# Tuning a nanobody against ribosomal-protein-alanine N-acetyltransferase

The target, ribosomal-protein-alanine N-acetyltransferase from Prosthecochloris: MNFSGGSGKEDADEASGLLGMRRAELADLGFLCDLEQQAFTSDLISSRSWRRFITLGRVFVCEAAAARCAAAVLLTRKGSAKSRLYSFAVDPAMRGKGVGYRCLRQLLILELNSGRTVVKLEVSERNSAALALYRKAGFKEVDRREGYYQDGTSAIRMSLDLSCFS

The starting nanobody (VHH): QVQLQESGGGLVQPGGSLRLSCAASGRISDDDVMSWFRQAPGKEREFVAVALRDDDATFYADSVQGRFTVSRDDAKNTVYLQMNSLKPEDTAVYYCAISEFPFRSASIDYWGQGTQVTVSS

In the starting model, the nanobody's CDR3 reached from the target's Phe40–Ile45 loop across strands bearing Arg84, Tyr86, Lys120, Arg145 and Arg157. CDR2 lay against the target helix carrying Ser49, Arg52, Phe53 and Leu56. Residues are numbered sequentially along each chain, not by an antibody scheme.

All structures and binding effects here were computed, not measured, and may be mistaken. Each step edited the current lead, the best design up to that point, and was compared with it.

## Step 1. Asp109→Glu

Asp109, in the nanobody's CDR3, formed salt bridges with the target's Arg145 and Arg157. Lengthening it to glutamate raised predicted affinity, and the variant became the current lead.

Glu109 kept both bridges, packed against target Arg145 and Tyr148, and made a backbone hydrogen bond with Tyr148. The extra methylene probably allowed a closer fit without sacrificing charge. Elsewhere, nanobody Asp62 gained a salt bridge to target Arg48.

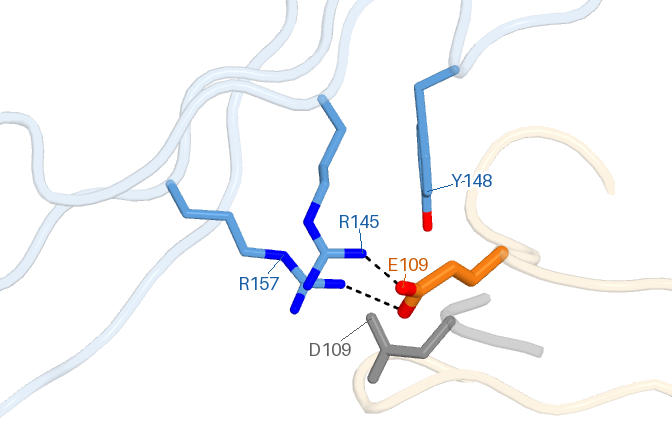
Asp109→Glu beside target Arg145, Tyr148 and Arg157, with the old side chain gray, the new one orange and target residues blue. Only one of the repeated predictions is pictured each time, with dashes for its possible hydrogen bonds; the description keeps to bonds found in a majority of the models.

## Step 2. Asp55→Gln

In CDR2, Asp55 paired with the target's Arg58. The glutamine variant was a poorer predicted binder and was set aside.

Gln55 only grazed target Leu56, Arg58 and Lys78. A neutral amide cannot form a salt bridge, which likely mattered on this positively charged patch.

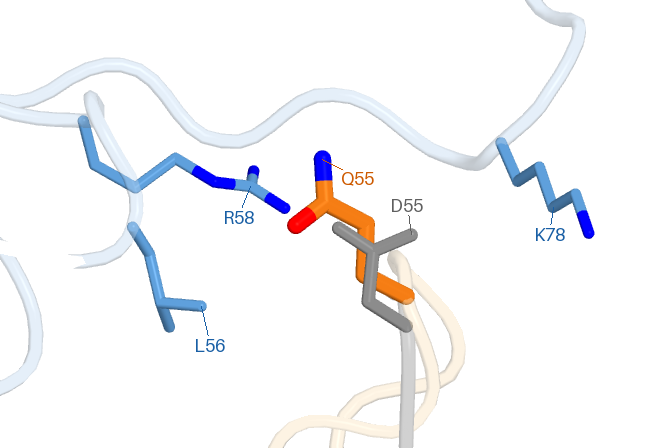
Asp55→Gln with target Leu56, Arg58 and Lys78.

## Step 3. Arg104→Tyr

Arg104 of CDR3 formed a salt bridge with target Glu36, packed against Phe40, Asp43 and Ile45, and hydrogen-bonded to the Asp43 backbone. Tyrosine brought a large predicted loss and was not kept.

The variant could not be placed on the target with confidence, so its contacts were unknown. Presumably a rigid, uncharged ring could not replace a flexible chain ending in a positive charge.

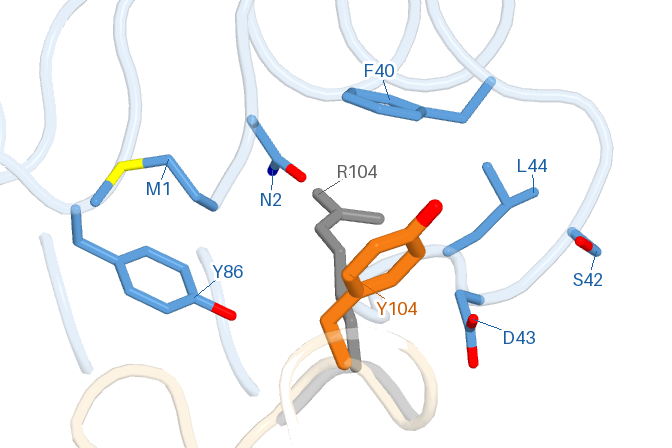
Arg104→Tyr, overlaid on the current lead's pose, near target Phe40, Asp43, Leu44 and Tyr86.

## Step 4. Glu100→Trp

Glu100, also in CDR3, made a salt bridge with target Lys120 and a backbone hydrogen bond with Arg84. Tryptophan was predicted to be beneficial and was carried forward alongside Glu109.

Trp100 gave up the bridge but kept the hydrogen bond, and it packed against target Arg84, Lys120, Leu121, Glu122 and Arg157. Long charged side chains have nonpolar stems, and covering these with a broad indole ring apparently outweighed the lost ion pair.

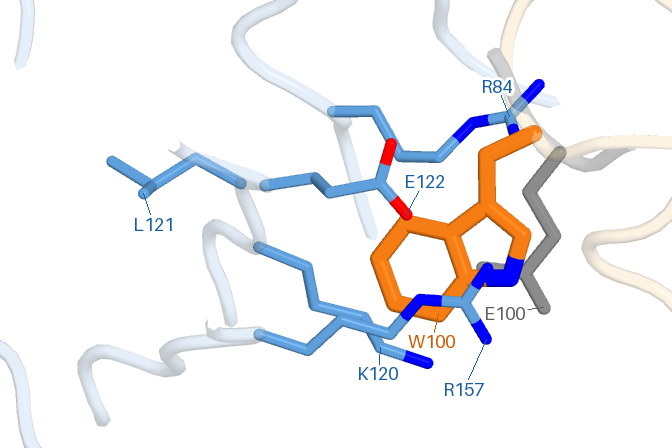
Glu100→Trp among target Arg84, Lys120, Leu121, Glu122 and Arg157.

## Step 5. Ser105→Arg

Ser105 of CDR3 hydrogen-bonded to the target's Asp43 through both backbone and side chain. With arginine, predicted affinity rose, and Arg105 joined Trp100 and Glu109 in the current lead.

The backbone bond survived, while the new side chain lay against Asp43 and formed a salt bridge with it. Charge pairing and added packing probably suited this acidic loop residue better than a small hydroxyl had.

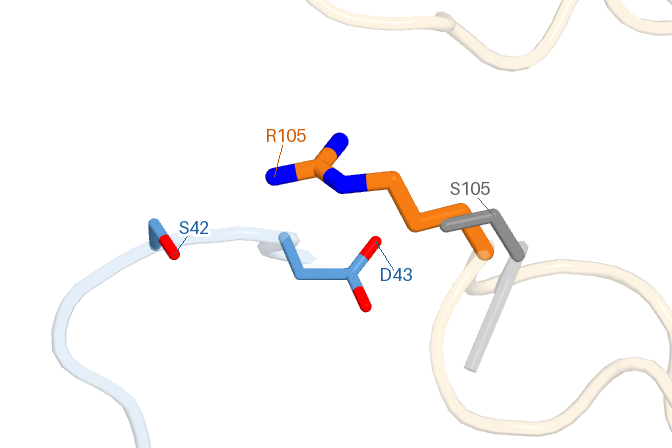
Ser105→Arg next to target Ser42 and Asp43.

## Step 6. Phe103→Leu

The CDR3 residue Phe103 rested on the target's hydrophobic Ile45 and Phe53. Leucine was predicted to be deleterious, so phenylalanine stayed.

Leu103 touched the same residues, so its own contacts did not explain the result. However, nanobody Phe101 lost its packing against target Phe53 and Leu75, and Arg104 lost a hydrogen bond to target Tyr86. The larger ring may have helped hold its neighbors in place.

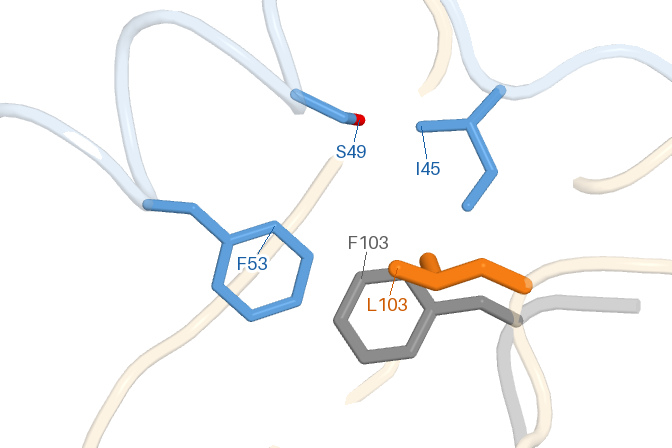
Phe103→Leu with target Ile45, Ser49 and Phe53.

## Step 7. Arg105→Tyr

The nanobody's Arg105 engaged target Asp43 through packing, a salt bridge and a backbone hydrogen bond. Predicted affinity fell with tyrosine, and the current lead stood.

Tyr105 kept the backbone bond but packed against target Gln150 instead, while nanobody Phe101 and Phe103 lost some hydrophobic contacts. Bulk alone seemed no substitute for a positive charge.

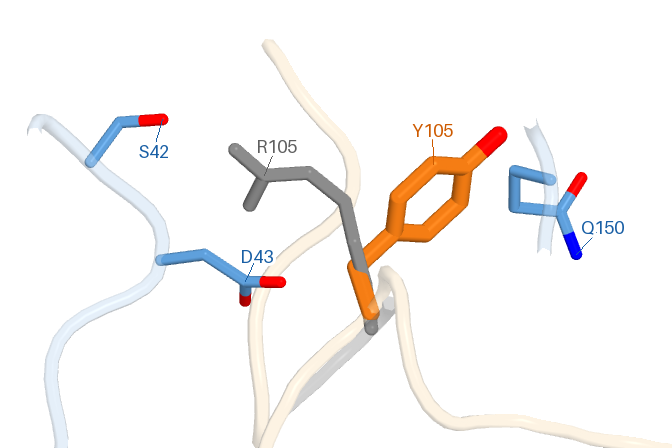
Arg105→Tyr near target Ser42, Asp43 and Gln150.

## Step 8. Phe59→Asp

Phe59, in CDR2, lay across Ser49, Arg52, Phe53 and Leu56 of the target helix. Aspartate gave a much poorer predicted binder, which was discarded.

Asp59 formed a salt bridge with Arg52 but no longer packed against the other helix residues. The new ion pair was probably poor compensation for uncovering a partly hydrophobic surface.

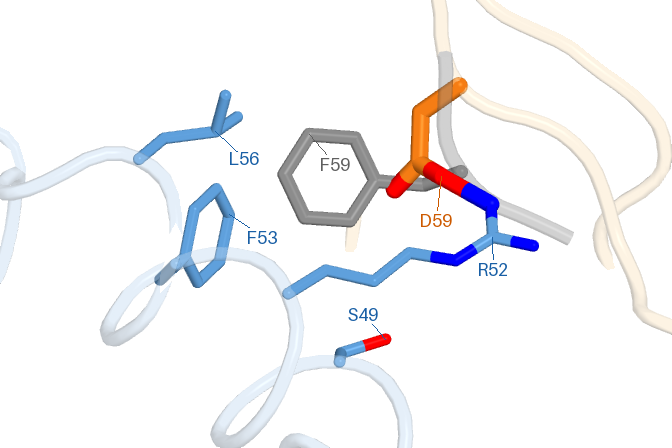
Phe59→Asp against target Ser49, Arg52, Phe53 and Leu56.

## Step 9. Phe101→Val

In the current lead, Phe101 of CDR3 nestled among target Ile45, Phe53, Leu75 and Tyr86. Changing it to valine produced a predicted loss, and the edit was dropped.

Val101 left that cluster and packed against target Glu122 instead. Although hydrophobic, valine was likely too short to fill the space the ring had occupied.

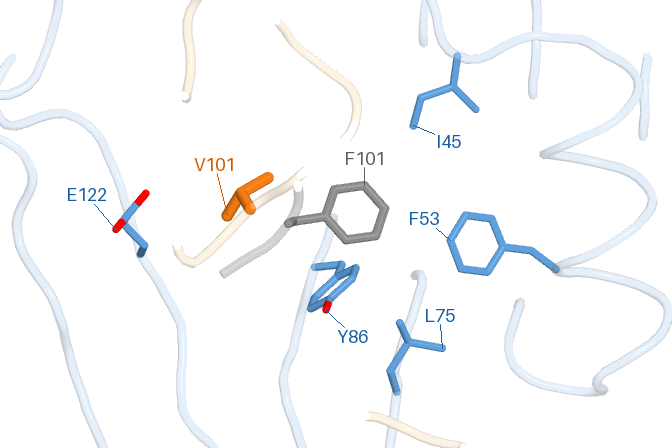
Phe101→Val with target Ile45, Phe53, Leu75, Tyr86 and Glu122.

## Step 10. Arg105→Ala

This edit cut the nanobody side chain that paired with target Asp43 back to a methyl group. It was predicted to be harmful, and arginine remained.

Ala105 retained only the backbone hydrogen bond to Asp43. As none of the lead's other contacts disappeared, the missing salt bridge and packing were the likeliest cause.

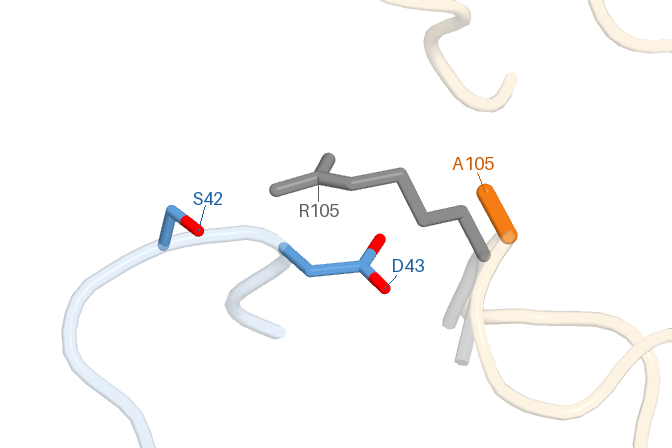
Arg105→Ala beside target Ser42 and Asp43.

## Step 11. Tyr110→Pro

Tyr110, at the end of CDR3, made only glancing contact with target Arg145. With proline, predicted affinity fell sharply, and the current lead was unchanged.

Pro110 had no persistent contact with the target. Further back in the loop, Trp100 lost its hydrogen bond to target Arg84, Phe101 its packing against target Leu75, and Arg104 its bond to the target's Asp43 backbone. Proline restricts the backbone and lacks an amide hydrogen, so it may have distorted CDR3 from its base.

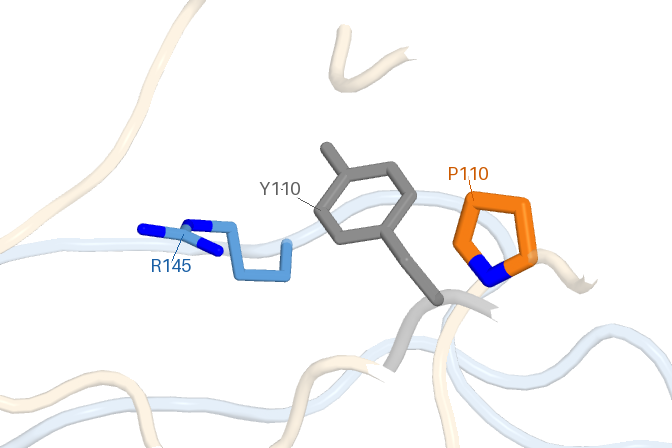
Tyr110→Pro near target Arg145.

## Step 12. Arg105→Gly

Here the nanobody side chain that packed and paired with target Asp43 was removed entirely. The predicted loss was large, and the edit was not adopted.

Like alanine, Gly105 kept just the backbone hydrogen bond, and nanobody Phe101 also lost contact with target Ile45. Glycine's flexibility may have loosened the loop, adding to the cost of the missing charge.

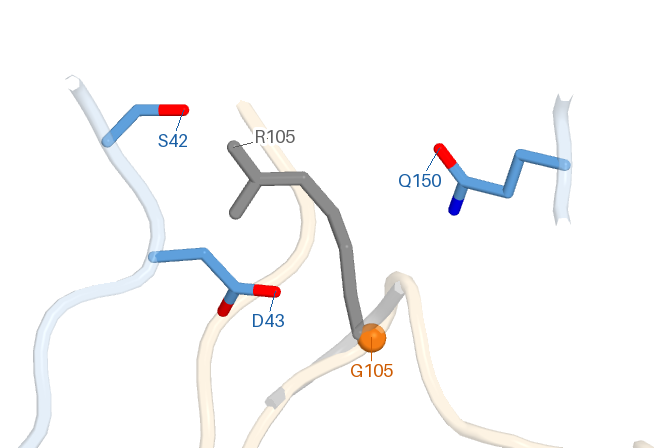
Arg105→Gly with target Ser42, Asp43 and Gln150.

## Step 13. Phe59→Ser

Serine replaced the CDR2 ring that covered target Ser49, Arg52, Phe53 and Leu56. This edit was predicted to be strongly deleterious, so Phe59 was retained.

Ser59 merely brushed target Ser49, and nanobody Phe103 lost its packing against target Ile45. A small polar side chain presumably left the helix face bare.

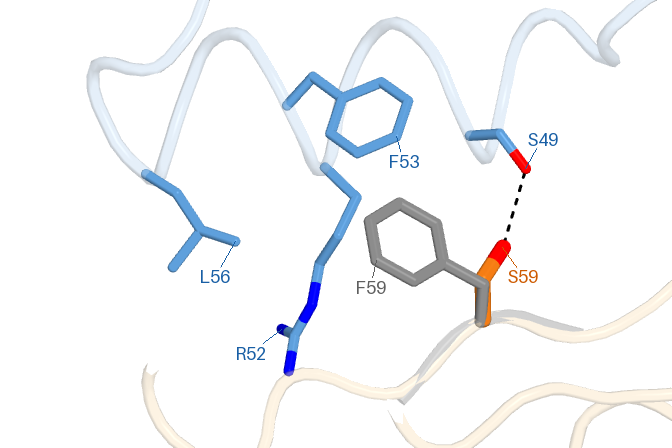
Phe59→Ser facing target Ser49, Arg52, Phe53 and Leu56.

## Step 14. Phe59→Gln

The same nanobody ring, spread over the target helix from Ser49 to Leu56, was exchanged for the longer polar glutamine. The variant was a far poorer predicted binder and was passed over.

Gln59 packed only against target Arg52, and several CDR3 contacts were lost. Together with aspartate and serine, this suggested a need for a broad nonpolar surface, although no other hydrophobic residue was tried here.

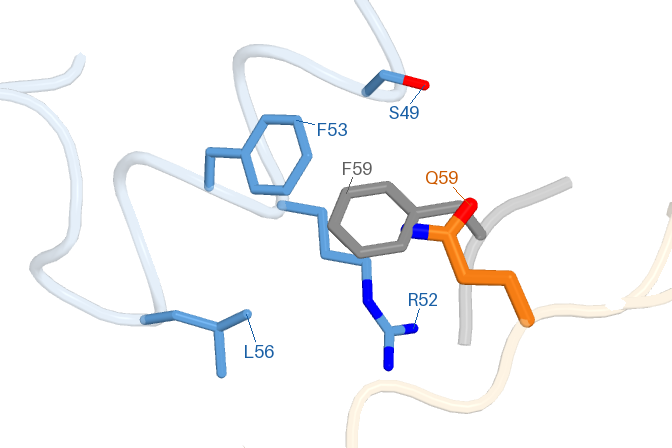
Phe59→Gln alongside target Ser49, Arg52, Phe53 and Leu56.

## Step 15. Arg104→Ser

The nanobody's Arg104 bridged to target Glu36, packed against Phe40, Asp43 and Ile45, and hydrogen-bonded to Tyr86 and the Asp43 backbone. Serine lowered predicted affinity steeply, leaving the current lead in place.

Ser104 touched only Asp43, and the nanobody shifted on the target, with its Phe59 and Phe101 losing hydrophobic contacts. Since both a large and a small uncharged replacement fared badly, arginine's reach and charge probably anchored the loop.

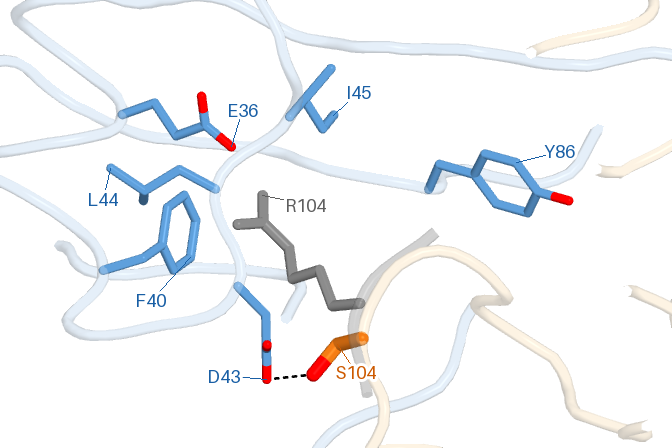
Arg104→Ser among target Glu36, Phe40, Asp43, Ile45 and Tyr86.

## The resulting design

The best design carried Glu100→Trp + Ser105→Arg + Asp109→Glu. It was a far better predicted binder than the starting nanobody, and its interface was modelled with confidence.

Its sequence: QVQLQESGGGLVQPGGSLRLSCAASGRISDDDVMSWFRQAPGKEREFVAVALRDDDATFYADSVQGRFTVSRDDAKNTVYLQMNSLKPEDTAVYYCAISWFPFRRASIEYWGQGTQVTVSS

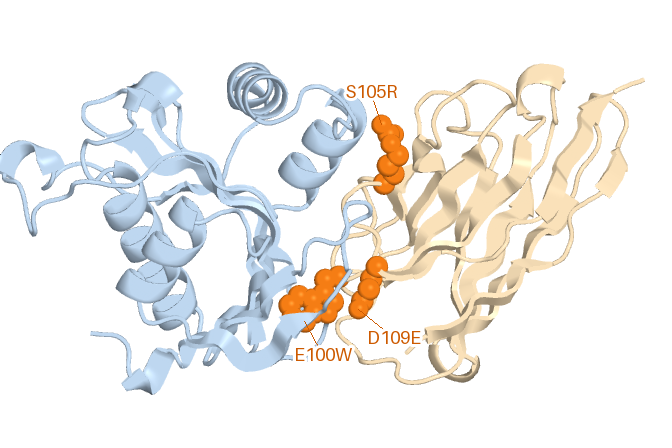
The final complex, with the target pale blue, the nanobody pale orange and the side chains that differ from the start as orange spheres.

## What this target wants from a binder

The predictions favored aromatic side chains at the heart of the interface: nanobody Phe59 on the target's Ser49–Leu56 helix face, Phe101 and Phe103 around target Ile45 and Phe53, and Trp100 over the strands bearing Arg84, Lys120 and Glu122.

Around these, they favored complementary charges. Nanobody Arg104 and Arg105 met the target's acidic Glu36 and Asp43, while nanobody Asp55 met target Arg58 and Glu109 met target Arg145 and Arg157.

They disfavored polar residues at nanobody position 59, smaller aliphatic ones at 101 and 103, loss of charge at 55, 104 or 105, and proline at 110. A salt bridge was not always the best choice: at both 59 and 100, a broad ring was predicted to bind better than a charge-paired acid.